Mutating an antibody Fv against a bacterial FlgD/Vpr Ig-like domain

The binder covered a stretch of β-sheet and adjoining loops on a bacterial FlgD/Vpr Ig-like domain-containing protein. This surface mixed aromatic and aliphatic side chains with polar and charged ones.

Target sequence: MHQNYPNPFNPSTEIRFEIPTARDVQLRIYNQLGQTVRTLVDNRMKAGTYALEWDGQDQMGRSVASGVYFYNLEAGDFNQIRKMTLVK

Starting Fv: VH: QVQLVQSGPEVKKPGASVKVSCKASGYTFTSSFISWVRQAPGQGLEWLGWIMIHVDKPNYAQKFQGRVTMTTDTSTSTASMELRSLRSDDTAVYYCARMLVYDPNGDDDDDENEEYPWGQGTLVTVSS VL: DIQMTQSPVSLSASVGDRVTITCRASQSILKYLNWYQQKPGRAPKLLIYYASRLATGGPSRFSGRGSETEFSLTISSLQPEDFATYYCQQDYSSPYTFGQGTKLEIK

Computed backbone of the complex, before any changes:
Amino acid sequence: MHQNYPNPFNPSTEIRFEIPTARDVQLRIYNQLGQTVRTLVDNRMKAGTYALEWDGQDQMGRSVASGVYFYNLEAGDFNQIRKMTLVK
Amino acid sequence: QVQLVQSGPEVKKPGASVKVSCKASGYTFTSSFISWVRQAPGQGLEWLGWIMIHVDKPNYAQKFQGRVTMTTDTSTSTASMELRSLRSDDTAVYYCARMLVYDPNGDDDDDENEEYPWGQGTLVTVSS
Amino acid sequence: DIQMTQSPVSLSASVGDRVTITCRASQSILKYLNWYQQKPGRAPKLLIYYASRLATGGPSRFSGRGSETEFSLTISSLQPEDFATYYCQQDYSSPYTFGQGTKLEIK
Repeated sequence: MHQNYPNPFNPSTEIRFEIPTARDVQLRIYNQLGQTVRTLVDNRMKAGTYALEWDGQDQMGRSVASGVYFYNLEAGDFNQIRKMTLVK
Repeated sequence: QVQLVQSGPEVKKPGASVKVSCKASGYTFTSSFISWVRQAPGQGLEWLGWIMIHVDKPNYAQKFQGRVTMTTDTSTSTASMELRSLRSDDTAVYYCARMLVYDPNGDDDDDENEEYPWGQGTLVTVSS
Repeated sequence: DIQMTQSPVSLSASVGDRVTITCRASQSILKYLNWYQQKPGRAPKLLIYYASRLATGGPSRFSGRGSETEFSLTISSLQPEDFATYYCQQDYSSPYTFGQGTKLEIK
């Protein structure tokens, strides 16, 4: 999973990742408190290269505050979290 | 007072594994991020990764991907790092540290009250 | 990986001197640059974060500057307790790499 671009971002950023073989994939965004802000992916995905946008909104469609956020990709045994910064 | 207290020194043979623990105190649960850094004798600092303690989600340096596992136990406020398939060049002092997390748009006054201590270090010696 | 290069590798100075240490990044890291102080046999201590913000309890004689690829740490009037090794670190993109260090010694 790659670092988001742009970073810092306002209000949208792109998250790129590769899935080497078909597997269950979860991509979630957390705040500094470890609370889930948004789930971008929670399904089985085929092998491929993916690019997903986060628009700076929570699961309810509400704009989140500026600050530091974290995005986590889980795909089989792969588990990686990265830091990103929303500016407004 | 924010403190990180690490487990004692370890002596290992090549091919073994080591687990270093790091107990945090004086934190709120909402600020629980731990970085792991090592320093070989007479050398500089090398970053290993970080973990979000609350959700047990790690970020590993690519160099250590596949050899390192970082975990947390929120009931004891303890982070652990396991390094597998040890080599002589893994001999180092291993540090845990409170990960620096700040809002670049935030007010400096909000950051002034936060401390980002390091543990005392754990010497791991790998020798035949 | 983002390579961090410090200059000089070592420096001798006297109490009361003004000292400047530089750090270069192999690509833009905006202002995501931290400075640590390490004394022999001790863990590193955070001095400066986000290029120019002084850490809690840090002495005001320390200041940081820079953006993009070029950064510096300045000690305005060197004190006896400032003789240590100084490291820069980027926290822009993992792995959060350190510079090789600058050893500041008594002249």

HC and LC denote the binder's heavy and light chains, and numbering is sequential along each chain. All structures, and all verdicts on whether binding rose, fell or held, were computed rather than measured. Each candidate was made from, and compared with, the best design so far, called the incumbent.

(1) The first candidate combined HC N59F + LC Y32W. HC N59, in CDR-H2, had packed against target I81 and hydrogen-bonded to its backbone, while LC Y32, in CDR-L1, had hydrogen-bonded to target T85. The pair was predicted to bind far better and became the incumbent. HC F59 lay across target N72, N79 and I81, and LC W32 met target V68 and K83. Broader aromatic packing probably outweighed the lost hydrogen bonds, although this candidate could not apportion the credit.

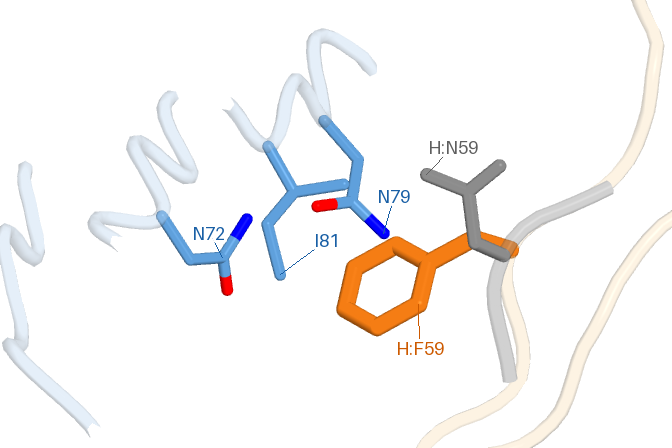
HC N59F beside target N72, N79 and I81, with the old binder laid onto the new pose (old side chain gray, new one orange, target residues blue). Only one of the repeated predictions is pictured each time, with dashes for its possible hydrogen bonds; only those that persist from model to model count as bonds in the text.

(2) HC P104V replaced a CDR-H3 proline resting on target V68 and T85. The candidate was predicted to bind worse. Valine kept both partners, but neighbouring HC D103 lost target G67, suggesting that proline's rigidity had helped shape the loop.

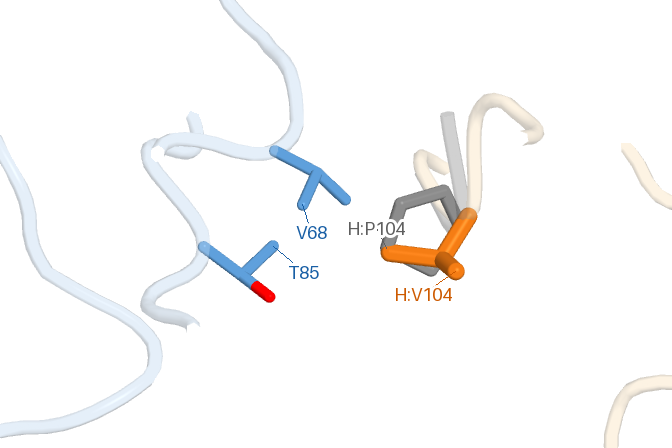
HC P104V with target V68 and T85.

(3) In CDR-H2, HC V55S altered a residue packed against target Y30. Predicted binding was essentially unchanged, and the incumbent stayed. Serine still touched Y30 and added a hydrogen bond to the backbone of target G34, perhaps offsetting its smaller hydrophobic surface.

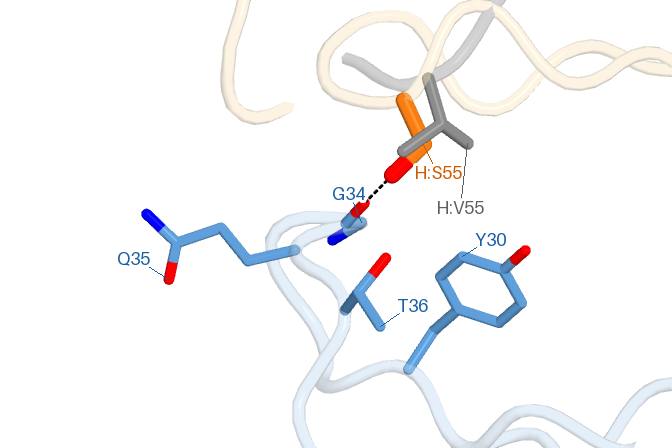
HC V55S with target Y30, G34, Q35 and T36.

(4) HC V55I added a carbon to the same valine beside target Y30. This version was predicted to bind far worse. Isoleucine retained Y30, but HC M52 and H54 lost target G34, and HC S31 lost target L33. Since serine was tolerated, the likely problem was bulk that pushed the binder off this target loop.

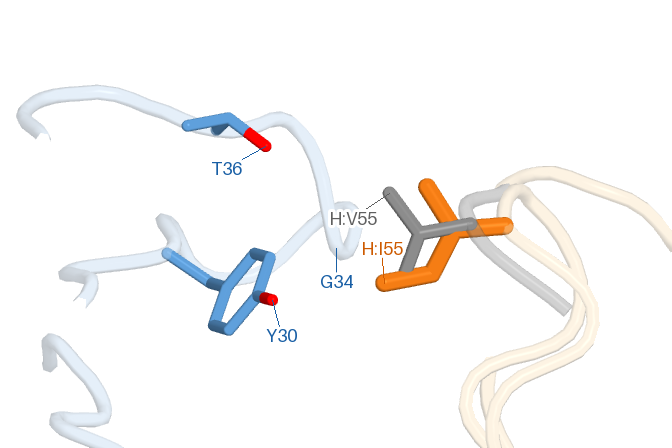
HC V55I with target Y30, G34 and T36.

(5) HC H54L + M99W changed a CDR-H2 histidine lying on target G34 and Q35 and a CDR-H3 methionine lying on target F70. Together they were predicted to bind far worse. HC L54 kept only Q35, HC W99 still met F70, and HC S31 and P104 lost their target contacts. Leucine may have fitted poorly, or tryptophan may have crowded the interface; the two effects could not be separated.

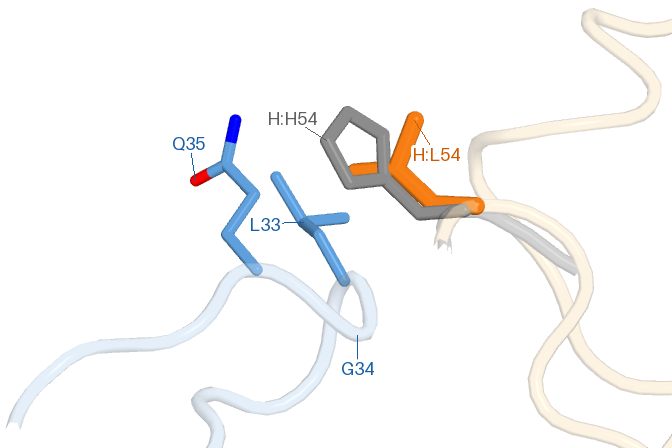
HC H54L with target L33, G34 and Q35.

(6) LC Y92F removed the hydroxyl from a CDR-L3 tyrosine touching target Q3. The candidate was predicted to bind about as well as the incumbent and was not kept. Phenylalanine packed against target Q3, R82 and K83 and formed a backbone hydrogen bond with K83. Meanwhile, HC contacts with target Y30, L33 and G34 thinned, so gains on one side may have cancelled losses on the other.

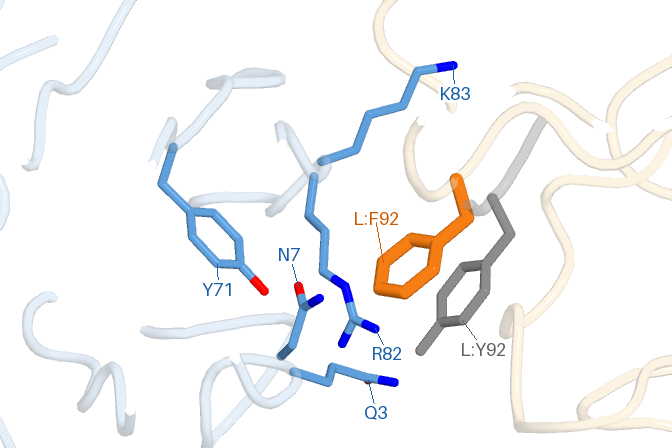
LC Y92F with target Q3, N7, Y71, R82 and K83.

(7) HC N105I replaced a CDR-H3 asparagine that only grazed target T85, L86 and V87. Predicted binding held level, so the incumbent remained. Isoleucine settled against target P8, T85 and V87, but extra packing at this edge apparently counted for little.

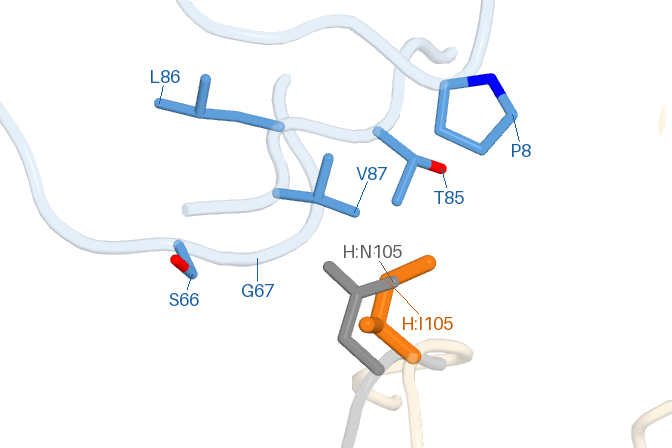
HC N105I with target P8, T85, L86 and V87.

(8) HC D103H exchanged the CDR-H3 aspartate that rested on target G67. The result was predicted to bind far worse. Histidine touched target S66 and G67 and hydrogen-bonded to the G67 backbone, while HC P104 lost target V68. These contacts hardly explained so large a drop; aspartate's charge or compactness may have mattered.

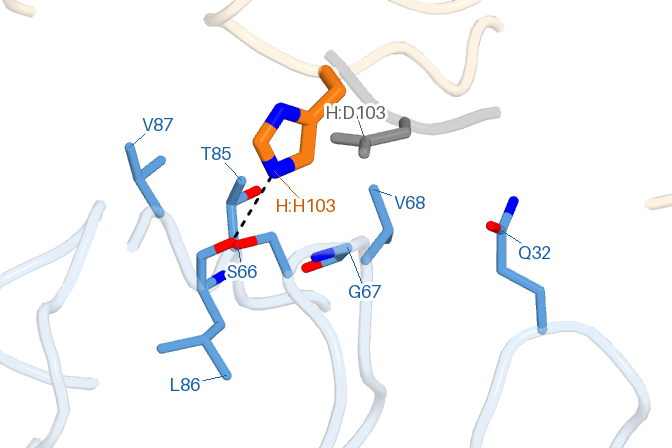
HC D103H with target S66, G67, V68 and T85.

(9) HC H54V changed, on its own, the histidine lying on target G34 and Q35. It was predicted to bind worse. Valine scarcely reached the target loop, and HC S31 again lost target L33. The flat, polar imidazole probably fitted this glycine-containing turn better than a short, branched side chain.

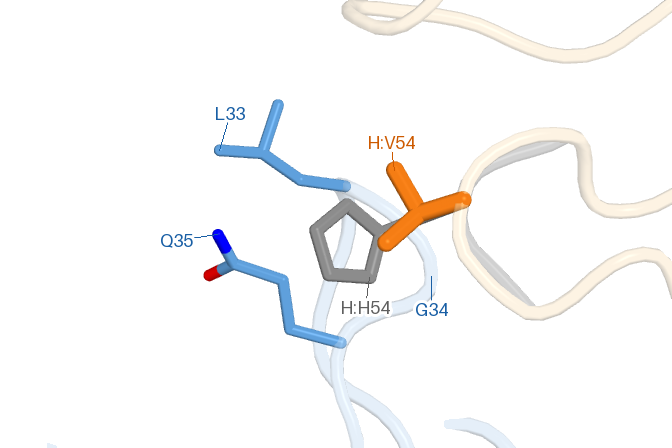
HC H54V with target L33, G34 and Q35.

(10) LC D91F replaced a CDR-L3 aspartate whose backbone hydrogen-bonded to target K83. The Fv was predicted to bind far worse. It adopted a different pose, in which phenylalanine merely brushed target I81 and R82. A large neutral ring in place of an acid near the lysine was plausibly incompatible with the earlier arrangement.

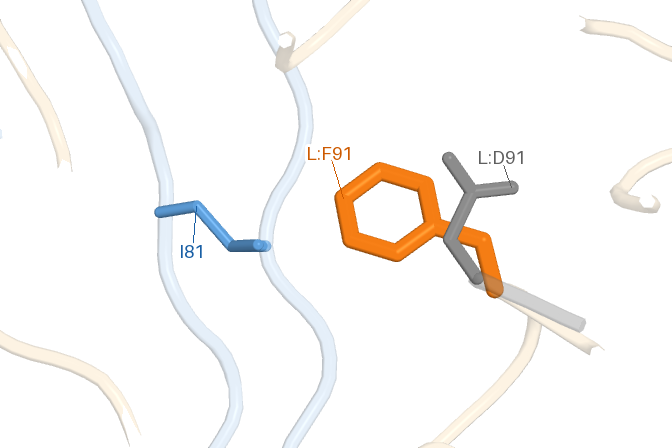
LC D91F with target I81, the old binder laid onto the new pose.

(11) HC F59T shrank the residue spanning target N72, N79 and I81. With threonine, the design was predicted to bind worse. Of those partners only I81 remained, and nearby contacts rearranged. This single mutation supported the inference that the ring's broad coverage of the sheet was useful in itself.

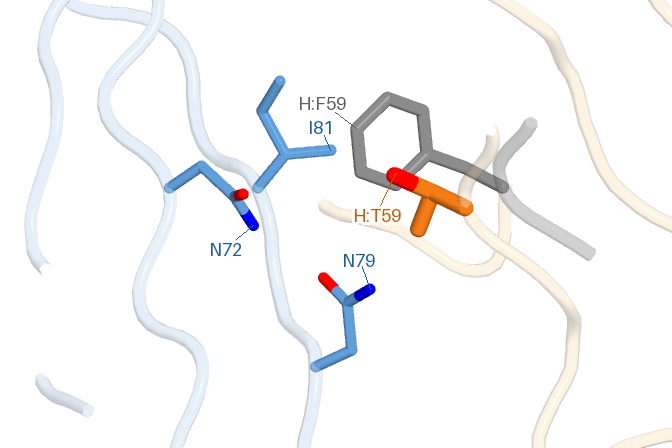
HC F59T with target N72, N79 and I81.

(12) HC H54Y + F59N enlarged the residue on target G34 and Q35 and restored the original asparagine in place of the ring on target N72, N79 and I81. This combination was predicted to bind far worse. HC Y54 kept only Q35, and HC N59 only I81. Both losses echoed earlier mutations at these positions, but neither could be blamed alone.

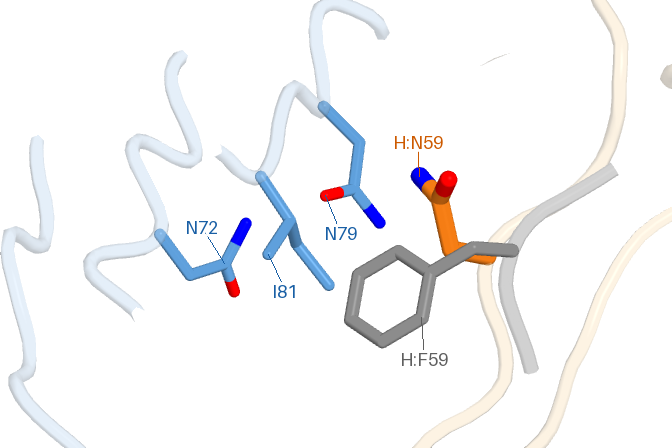
HC F59N with target N72, N79 and I81.

(13) HC Y102I + LC S94D altered a CDR-H3 tyrosine grazing target Q32 and V68 and a CDR-L3 serine grazing target I81. No appreciable change in binding was predicted, and neither mutation was retained. HC I102 remained marginal, LC D94 packed against I81, and CDR-H3 lost contacts with target G67, V68 and F70. Both positions may have been permissive, or their effects may have cancelled.

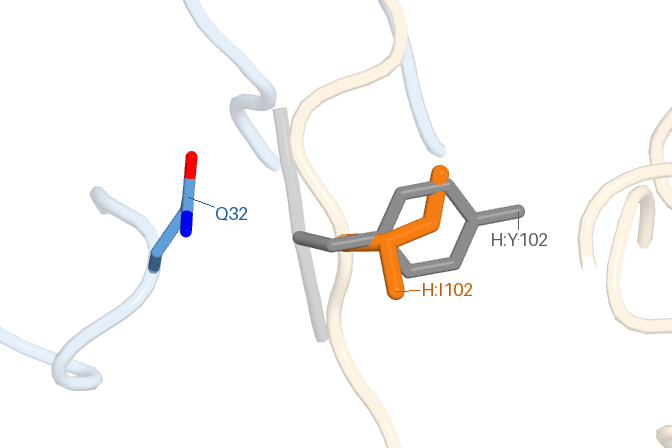
HC Y102I with target Q32.

(14) HC P58T replaced a CDR-H2 proline that made only glancing contact with target N79. The candidate was predicted to bind better and became the incumbent. Threonine was similarly distant from N79; elsewhere, LC Y92 gained a hydrogen bond to target Q3 and HC K57 lost one to target N72. Direct contacts did not explain the gain, which may have come from freeing the backbone of proline's constraint.

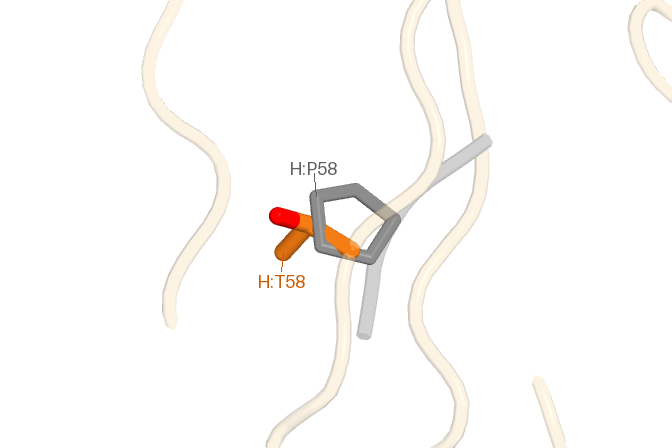
HC P58T, with no target residue close enough to be drawn.

(15) HC W50F reduced a CDR-H2 tryptophan packed against target F70 and I81. This candidate, too, was predicted to bind better, and it displaced the incumbent. Phenylalanine kept I81, while HC V101 picked up F70. LC S93 gained a hydrogen bond to target Q80, and LC S94 one to the I81 backbone. The smaller ring probably let CDR-L3 settle closer to that strand.

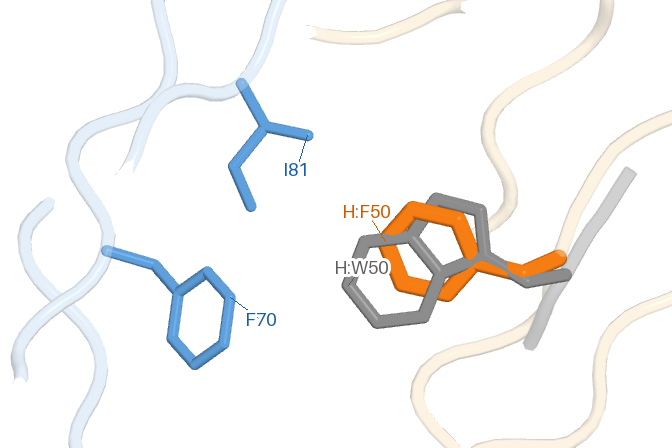
HC W50F with target F70 and I81.

(16) HC F33L replaced the CDR-H1 ring touching target L33, G34 and F70. Leucine was predicted to bind worse and was discarded. It retained only F70, which HC M99 and V101 both lost, despite new CDR-H3 contacts with target Q32 and V68. The ring appeared to bridge loop and sheet in a way that leucine could not.

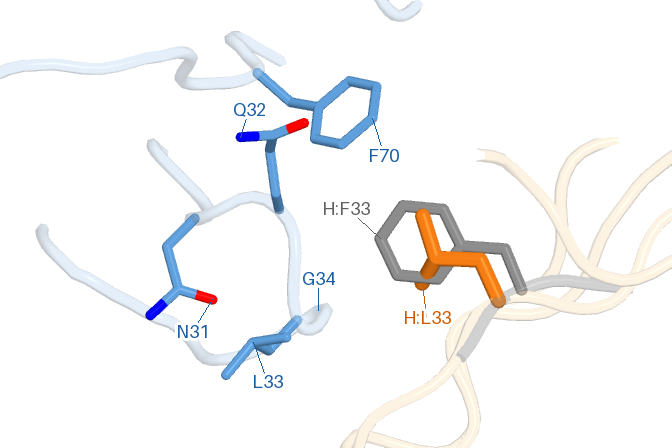
HC F33L with target Q32, L33, G34 and F70.

The best design overall was candidate 15, carrying HC W50F + P58T + N59F and LC Y32W. It was predicted to bind far better than the starting Fv, with a confidently modelled interface.

Final Fv: VH: QVQLVQSGPEVKKPGASVKVSCKASGYTFTSSFISWVRQAPGQGLEWLGFIMIHVDKTFYAQKFQGRVTMTTDTSTSTASMELRSLRSDDTAVYYCARMLVYDPNGDDDDDENEEYPWGQGTLVTVSS VL: DIQMTQSPVSLSASVGDRVTITCRASQSILKWLNWYQQKPGRAPKLLIYYASRLATGGPSRFSGRGSETEFSLTISSLQPEDFATYYCQQDYSSPYTFGQGTKLEIK

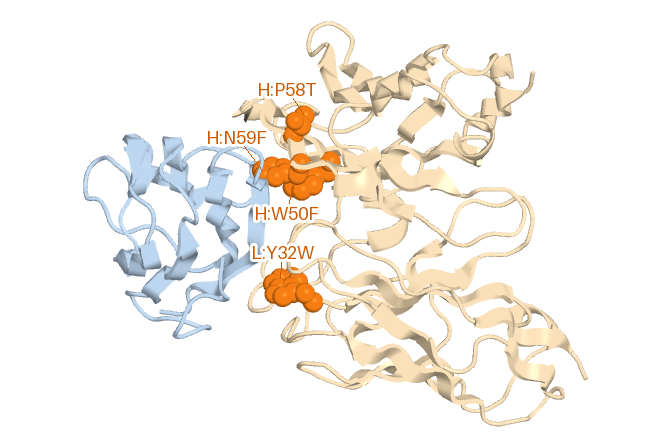
The final complex, with the target pale blue, the binder pale orange and side chains differing from the start as orange spheres.

The predictions favored hydrophobic side chains of the right size over target F70 and I81. Phenylalanine was preferred to leucine at HC 33, to tryptophan at HC 50 and to threonine at HC 59, with HC M52, M99 and V101 completing the cover of F70. LC W32 lay on target V68 and K83, though its contribution was never isolated. Around target Y30 and G34, the predictions favored histidine at HC 54 and a small residue, valine or serine, at HC 55. They also preferred threonine to proline at HC 58, and HC D103 and P104 to their tested replacements.

Polar contacts bordered this core in the final model. LC D91 formed a salt bridge with target K83, HC K57 formed one with target E74, and LC Y92, S93 and S94 hydrogen-bonded along the target strand from Q80 to K83. The predictions argued against added bulk at HC 55, a ring in place of the acid at LC 91 or HC 103, and loss of the ring at HC 33 or 59. Extra contacts alone, as at HC 105, brought no predicted gain.